The surface covered by the binder is a mostly helical patch on a bacterial PIN domain-containing protein, where leucine and isoleucine side chains lie among polar and charged groups. The binder is a nanobody that reaches this patch with all three of its binding loops, CDR1, CDR2 and CDR3.

Target sequence: MIYLDTHIVVWLYAGLTAKLSDCAKHLINENELYISPIVRLELQYLYEIGRITEKSDDIVLELVSCLDLKVCKKDFNLIINQSVIINETRDPFERLIVSNASVDNHILLTKDYHILNHYENAVWD

Starting nanobody: QVQLQESGGGLVQPGSSLRLSCAASGFTFDDYTMHWVRQAPGKGPEWVSSILWGGKKVNYATSVKGRFSISRDNPSKTLYLQMNSLRPEDSAVYYCARSSLGRPSQNLGYLDYRGQGTQVTVSS

The two are predicted to dock like this:
């Protein structure tokens, strides 16, 4: 299983596959796909501020239907405990998304170079 | 330019099998979700199946699930549809399509049709 950050979800939904690396395309093809519940919140936030044109639930339902995307059910208190330790980013969405994957050392697919430099199971190339 | 050329249709009896092919050129085939869509006379287009760029994630319409199998060969830029246990209601012109946005969607509005299709006729 692999976890997707919010940008990957947006690019998959928008069909911007040229933004995905060859490694990212391979991992998406070969693995079960998961998102943190925080990705659902960030998608809704991006919609509300006009950065994307579709609501979070519409995006997630489409990707559930087409890719069997799953929303993570890990213990939120464990995720929060992990997030207060991570201080490499000040973005609350990024902290929680990284923490959600790192609780069980799961792969996080992300292009964010701060995350790639600090989480050993963050992948792009 | 983008080209999609369907082949492999024919006139067959119920219960028969056919294998459709779609030869693609003019775009980076490996970047696209590919689809099969069919259209019977007097009906709107019906989405049949899709396959992700790497070939391991596939989807089927409920009407064909268990009988049809989609596959792709990225080195040869070819999409396939294996159709087994054919029924008269499967009779249609079959089109291959790429997602116009690369999106793995069953929404017909995002599909890019470029070929003439291949006729499948199932009758006794």
């Amino acid at each position: 299983m692999i976890y997707l950050d919010t940008h990957i979800v947006v690019w998959l939904y928008a069909g911007l596959t040229a933004k995905l690396s060859d490694c990212a395309k391979h991992l998406i093809n070969e693995n079960e796909l998961y998102i943190s519940p925080i990705v659902r919140l960030e998608l809704q936030y991006l919609y509300e501020i006009g950065r994307i044109t579709e609501k979070s639930d519409d995006i997630v339902l489409e990707l559930v239907s087409c890719l069997d995307l799953k929303v993570c059910k890990k213990d939120f208190n464990l995720i929060i405990n992990q997030s207060v330790i991570i201080n490499e980013t000040r973005d609350p969405f990024e902290r929680l998304i990284v923490s959600n994957a790192s609780v069980d050392n799961h792969i996080l697919l992300t292009k964010d170079y701060h995350i790639l430099n600090h989480y050993e199971n963050a992948v792009w190339d | 330019q983008v080209q999609l050329q369907e082949s492999g249709g024919g006139l067959v009896q119920p219960g028969s099998s056919l294998r459709l092919s779609c030869a693609a050129s003019g775009f980076t085939f490996d970047d696209y979700t590919m689809h099969w869509v069919r259209q019977a006379p007097g009906k709107g287009p019906e989405w049949v199946s899709s396959i992700l760029w790497g070939g391991k994630k596939v989807n089927y319409a409920t009407s064909v699930k268990g009988r049809f199998s989609i596959s792709r060969d990225n080195p040869s830029k070819t999409l396939y549809l294996q159709m087994n246990s054919l029924r008269p209601e499967d009779s249609a012109v079959y089109y291959c399509a790429r997602s116009s946005l690369g999106r793995p969607s069953q929404n017909l509005g995002y599909l890019d049709y470029r070929g003439q299709g291949t006729q499948v006729t199932v009758s006794s």

Every structure and every verdict on binding here comes from computation, with no experimental measurement behind it. Residues are numbered sequentially along each chain, without an antibody numbering scheme. Each trial makes one swap in the parent sequence, the best nanobody so far, and is compared with it.

## Trial 1: Lys57 to arginine

With arginine in place of Lys57, predicted binding is much weaker. This CDR2 lysine lies against the target's Asn29 and Leu33 and hydrogen-bonds to the backbone of its Asn31. Arginine keeps the positive charge, yet the variant has no reliably modelled complex, which suggests that the shape of the side chain matters too. Lysine stays.

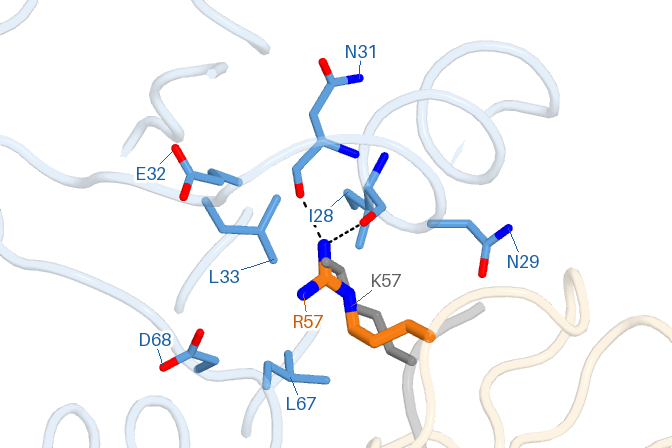
Arginine (orange) in place of Lys57 (gray), with target residues in blue, including Asn29, Asn31 and Leu33. Only one of the repeated predictions is pictured each time, with dashes for its possible hydrogen bonds; a bond that most other predictions lack is treated as absent in the text.

## Trial 2: Lys57 to leucine

Leucine in place of Lys57 ranks far lower. Leucine offers a hydrocarbon surface, as the stem of lysine does, but its side chain cannot bond to the backbone of target Asn31. That loss is only a possible cause, since the variant cannot be placed on the target with confidence. The swap is dropped.

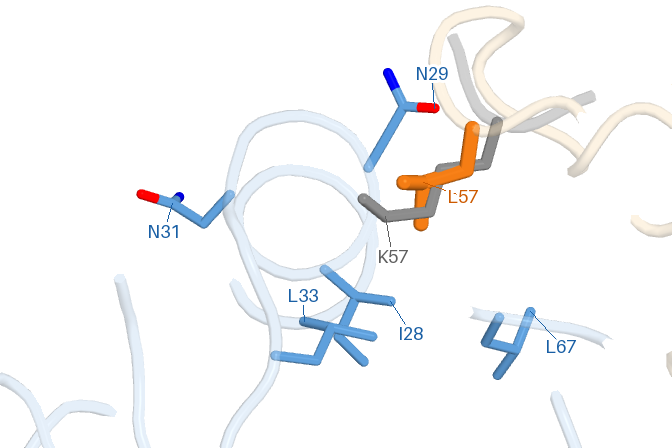
Leucine in place of Lys57, with target Asn29, Asn31 and Leu33.

## Trial 3: Ser105 to threonine

Threonine in place of Ser105 has a positive predicted effect and enters the parent sequence. The CDR3 serine hydrogen-bonds to target Glu62, whereas threonine only grazes it in this model, so the contacts do not explain the gain. Threonine keeps a hydroxyl and adds a methyl branch, which may restrict the loop in a useful way.

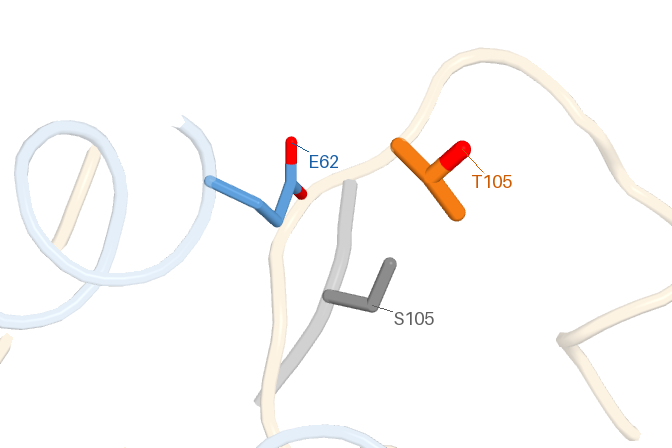
Threonine in place of Ser105 near target Glu62, with the old binder laid onto the new pose.

## Trial 4: Ser100 to glutamine

Putting glutamine in place of Ser100 makes predicted binding far weaker, and serine is retained. This CDR3 residue has no lasting contact with the target, yet the swap leaves the whole binding arrangement uncertain. No lost contact accounts for this; the longer side chain may disturb the shape of the loop.

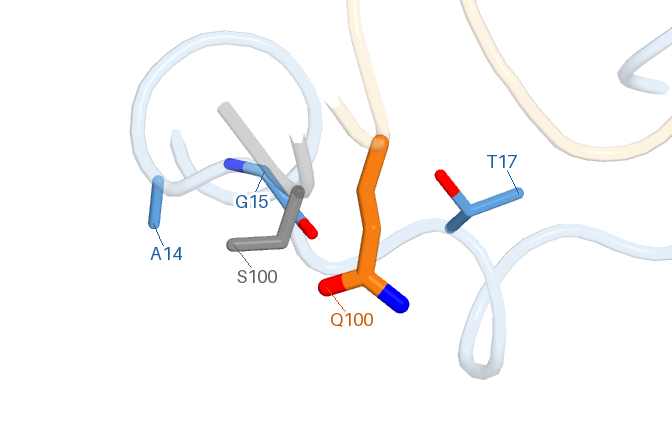
Glutamine in place of Ser100, with target Ala14, Gly15 and Thr17.

## Trial 5: Gly54 to histidine

The predicted effect of histidine in place of Gly54 is strongly negative. Gly54 begins a short run of CDR2 residues whose backbone hydrogen-bonds to target Asn29. An imidazole ring could crowd that close approach, although no dependable structure is available to show it. The parent sequence keeps glycine.

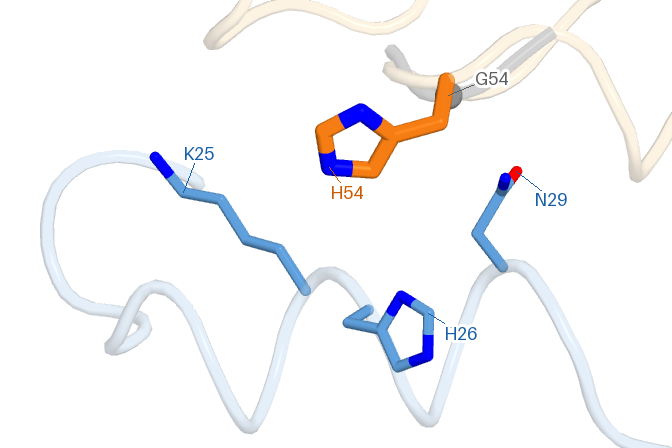
Histidine in place of Gly54, with target Lys25, His26 and Asn29.

## Trial 6: Leu101 to glycine

With glycine in place of Leu101, the design ranks far higher. The CDR3 leucine rests against target Gly15, while glycine instead makes a backbone hydrogen bond to target Thr17. Removing the side chain probably lets the main chain approach or turn toward this polar partner. The parent sequence now carries both Gly101 and Thr105.

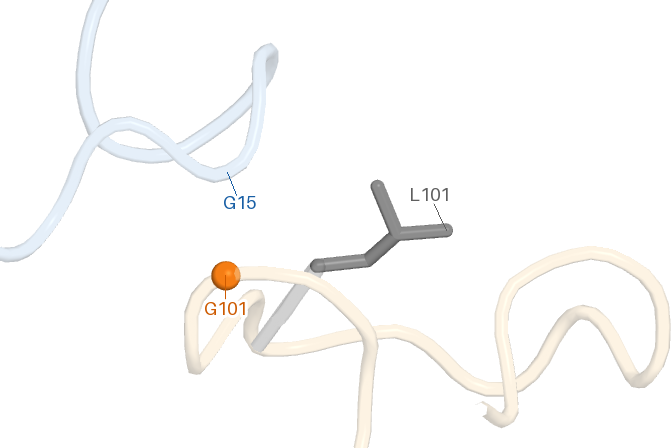
Glycine in place of Leu101 near target Gly15, with the old binder laid onto the new pose.

## Trial 7: Lys57 to valine

Valine in place of Lys57 greatly weakens predicted binding and is set aside. Short and branched, it has neither the reach of lysine along target Asn29 and Leu33 nor an amine for the backbone of target Asn31. As with arginine and leucine, no convincing complex emerges. The site appears to suit a slender chain with a compact charged tip.

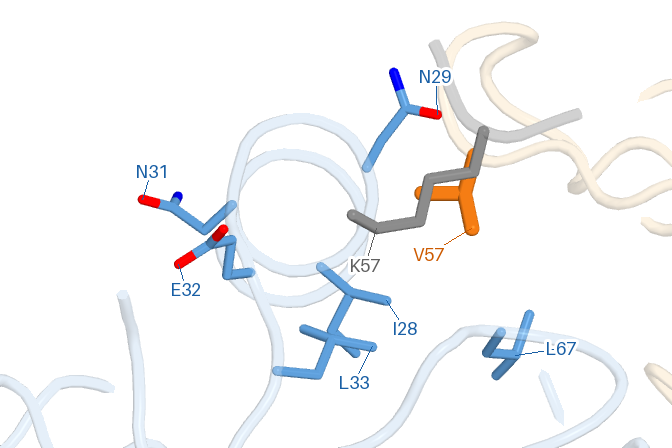
Valine in place of Lys57, with target Asn29, Asn31 and Leu33.

## Trial 8: Gly54 to serine

Serine in place of Gly54 ranks much lower, so glycine remains. The parent's backbone bond to target Asn29 gives way to an uncertain binding geometry. Because serine is so much smaller than histidine, the likely problem is having any side chain here, whether through crowding or through the loss of backbone angles that glycine adopts easily.

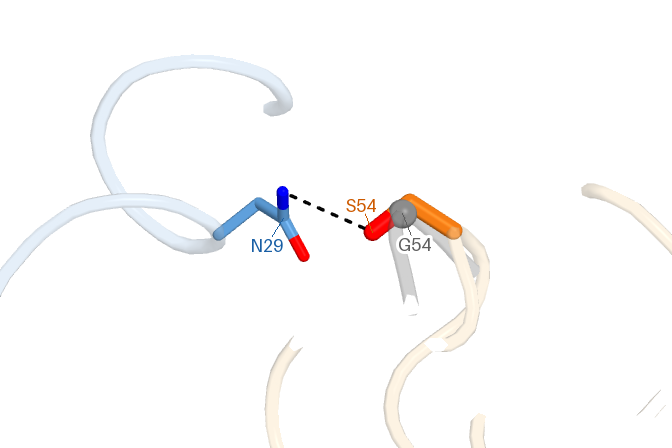
Serine in place of Gly54, with target Asn29.

## Trial 9: Arg103 to phenylalanine

Predicted binding is far weaker with phenylalanine in place of Arg103. In the parent sequence, this CDR3 arginine lies along target Tyr13, Ala14 and Gly15 and hydrogen-bonds to the tyrosine's backbone. Phenylalanine settles against target Leu12, Tyr13, Glu62 and Leu63 but makes no such bond. The new packing apparently cannot repay the loss of the polar anchor, and arginine is kept.

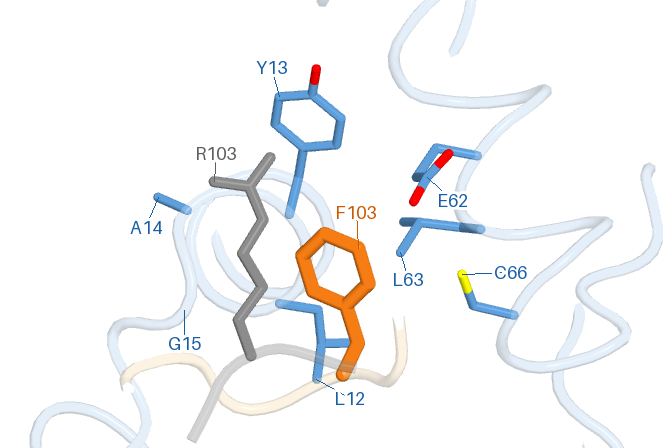
Phenylalanine in place of Arg103, with target Leu12, Tyr13, Gly15, Glu62 and Leu63.

## Trial 10: Gly54 to glutamine

Glutamine in place of Gly54 has a large negative predicted effect and is discarded. Its amide could in principle pair with target Asn29, the partner of the glycine backbone, but the variant finds no well-defined position on the target. Histidine, serine and glutamine fare alike, strengthening the inference that this turn depends on the small size or flexibility of glycine.

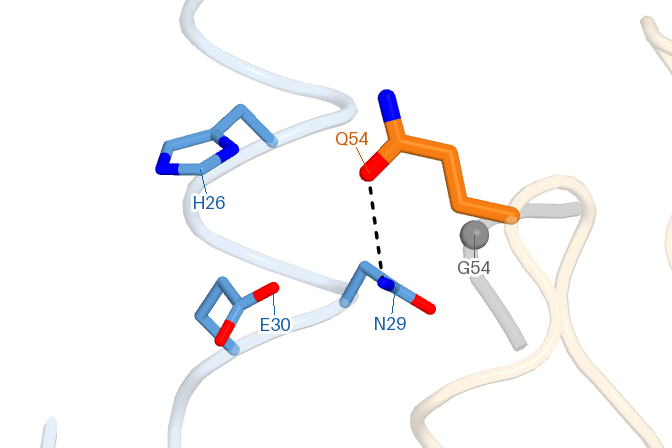
Glutamine in place of Gly54, with target His26, Asn29 and Glu30.

## Trial 11: Trp53 to methionine

The design with methionine in place of Trp53 ranks far lower. This CDR2 tryptophan nestles among target Leu12, Thr17, Leu20, Lys25 and Ile28 and hydrogen-bonds to the backbone of that lysine. Methionine is also hydrophobic, but lacks both the broad, rigid ring and its NH donor. Either loss could explain why no trustworthy complex is obtained. Tryptophan stays.

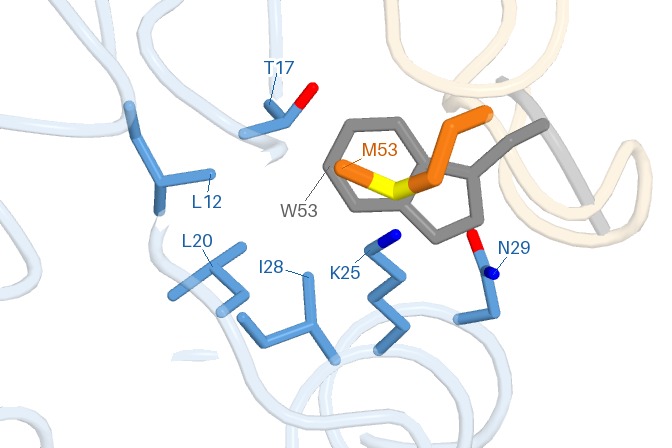
Methionine in place of Trp53, with target Leu12, Thr17, Leu20, Lys25 and Ile28.

## Trial 12: Leu52 to tryptophan

Tryptophan in place of Leu52 leaves predicted binding much weaker. The CDR2 leucine fits against target Ile28, Asn29 and Leu67, while tryptophan touches target Leu12 and Leu67. Elsewhere, the binder's Asp31 gains a backbone hydrogen bond to target Thr17. However, its Trp53 loses the bond to the backbone of target Lys25, and its Gly55 and Lys56 lose their backbone bonds to target Asn29. The larger ring seems to push CDR2 out of alignment, and leucine is retained.

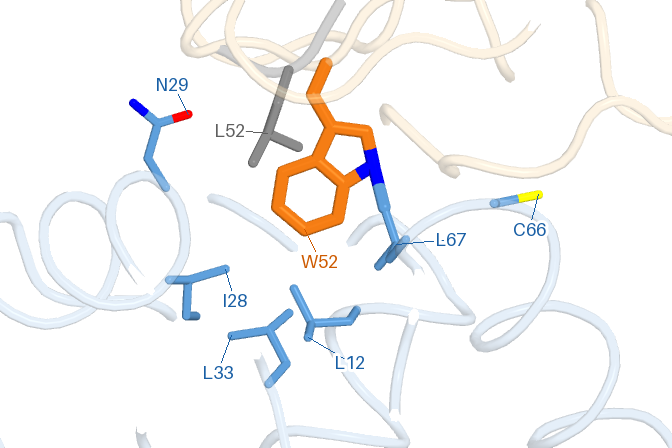
Tryptophan in place of Leu52, with target Leu12, Ile28, Asn29 and Leu67.

## Trial 13: Lys56 to tyrosine

For tyrosine in place of Lys56, the predicted effect is sharply negative. This CDR2 lysine leans on target Asn29 and Glu30 and bonds to the asparagine through its own backbone. Tyrosine preserves only the packing against the asparagine. Losing the hydrogen bond, along with a positive charge beside a glutamate, plausibly accounts for the drop. The parent sequence is unchanged.

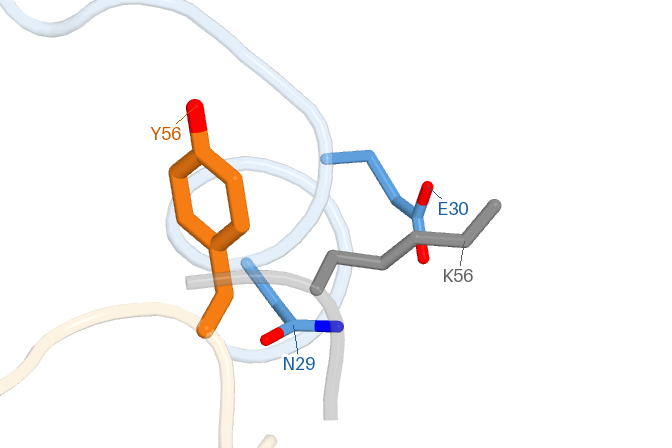
Tyrosine in place of Lys56, with target Asn29 and Glu30.

## Trial 14: Lys57 to arginine in a new setting

Arginine in place of Lys57, now alongside Gly101 and Thr105, again ranks far lower. Lysine still contacts target Asn29, Leu33 and the Asn31 backbone, whereas the arginine variant cannot be positioned reliably. The changes in CDR3 do not appear to make the broad guanidinium group any more acceptable in CDR2, and lysine remains.

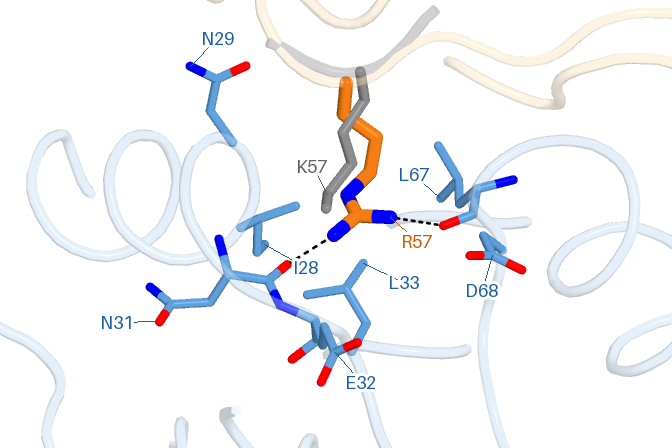
Arginine in place of Lys57, with target Asn29, Asn31, Glu32 and Leu33.

## Trial 15: Gly109 to glutamate

With glutamate in place of Gly109, predicted binding is stronger, and the swap joins the parent sequence. Neither residue makes a persistent contact with the target, so the interface offers no direct explanation. Glutamate might reduce the flexibility of CDR3 or alter the local balance of charge, but both ideas are conjecture.

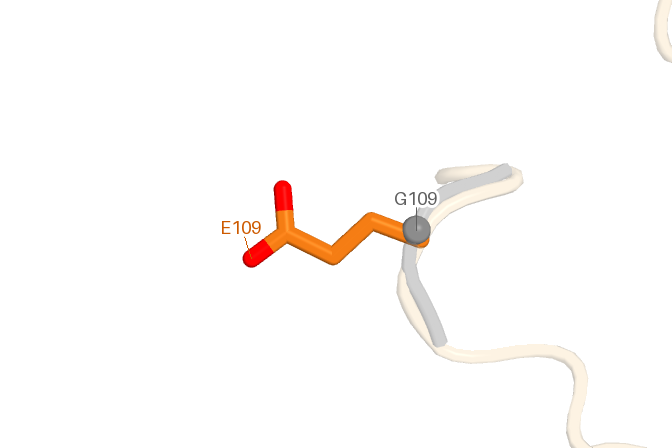
Glutamate in place of Gly109, with no target residue close enough to be drawn.

## Trial 16: Thr105 to glutamine

Glutamine in place of Thr105 ranks much lower, and threonine is kept. In the model of the current parent sequence, threonine does hydrogen-bond to target Glu62. Glutamine merely rests against that residue, and the binder's neighbouring Gln106 loses its bond to the backbone of target Ser65. The longer side chain probably puts its donor in an unsuitable position and shifts this part of CDR3.

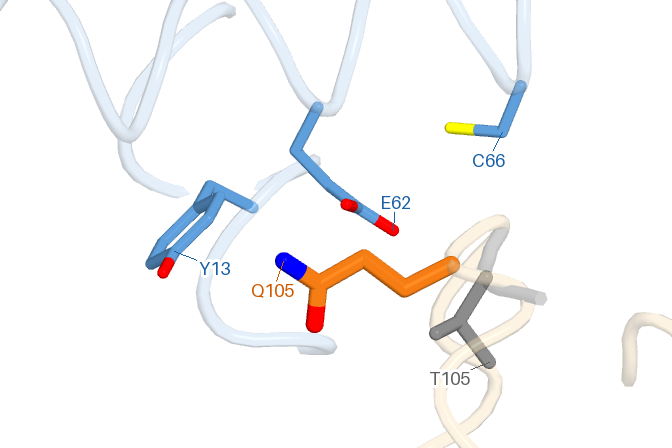
Glutamine in place of Thr105, with target Tyr13, Glu62 and Cys66.

## What the predictions favor

The best design combines threonine in place of Ser105, glycine in place of Leu101 and glutamate in place of Gly109. It ranks far higher than the starting nanobody, and its interface is predicted with confidence.

Final nanobody: QVQLQESGGGLVQPGSSLRLSCAASGFTFDDYTMHWVRQAPGKGPEWVSSILWGGKKVNYATSVKGRFSISRDNPSKTLYLQMNSLRPEDSAVYYCARSSGGRPTQNLEYLDYRGQGTQVTVSS

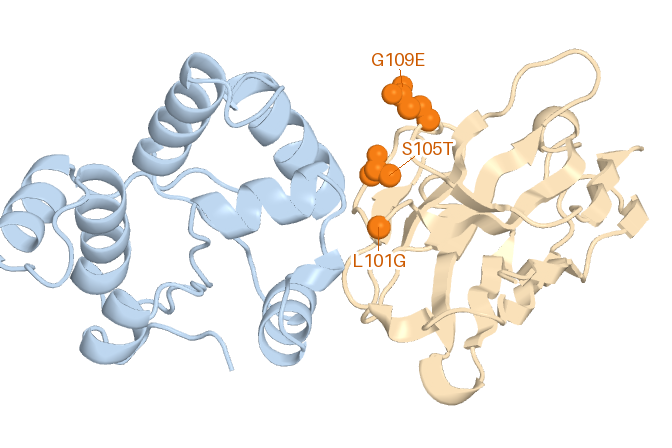
The whole final complex, with the target pale blue, the binder pale orange and the side chains that differ from the start as orange spheres.

The predictions favor a closely fitted CDR2. Position 53 suits tryptophan, which combines broad packing against target Leu20 and Ile28 with a bond to the backbone of target Lys25. Position 52 prefers leucine to a bulky indole. Glycine at 54 joins Gly55 and Lys56 in presenting backbone to target Asn29. Lysine is favored at 56, where it forms a salt bridge with target Glu30, and at 57, where it reaches the backbone of target Asn31. The binder's Asp31, Asn59 and Pro104 also meet target Lys25, Cys66 and Leu67 respectively, though no trial tests them.

In CDR3, where all the gains arise, the predictions favor small residues at 100 and 101, with Gly101 bonding through its backbone to target Thr17. They prefer arginine at 103 for the backbone of target Tyr13, and the short, branched, hydroxyl-bearing threonine at 105 beside target Glu62. Glutamate at 109 helps without any steady contact.

The swaps to avoid, by these predictions, are those that add a side chain at 54, lengthen 100 or 105, treat arginine or a hydrophobic residue as a substitute for Lys57, or trade hydrogen bonds for aromatic bulk at 52, 56 or 103.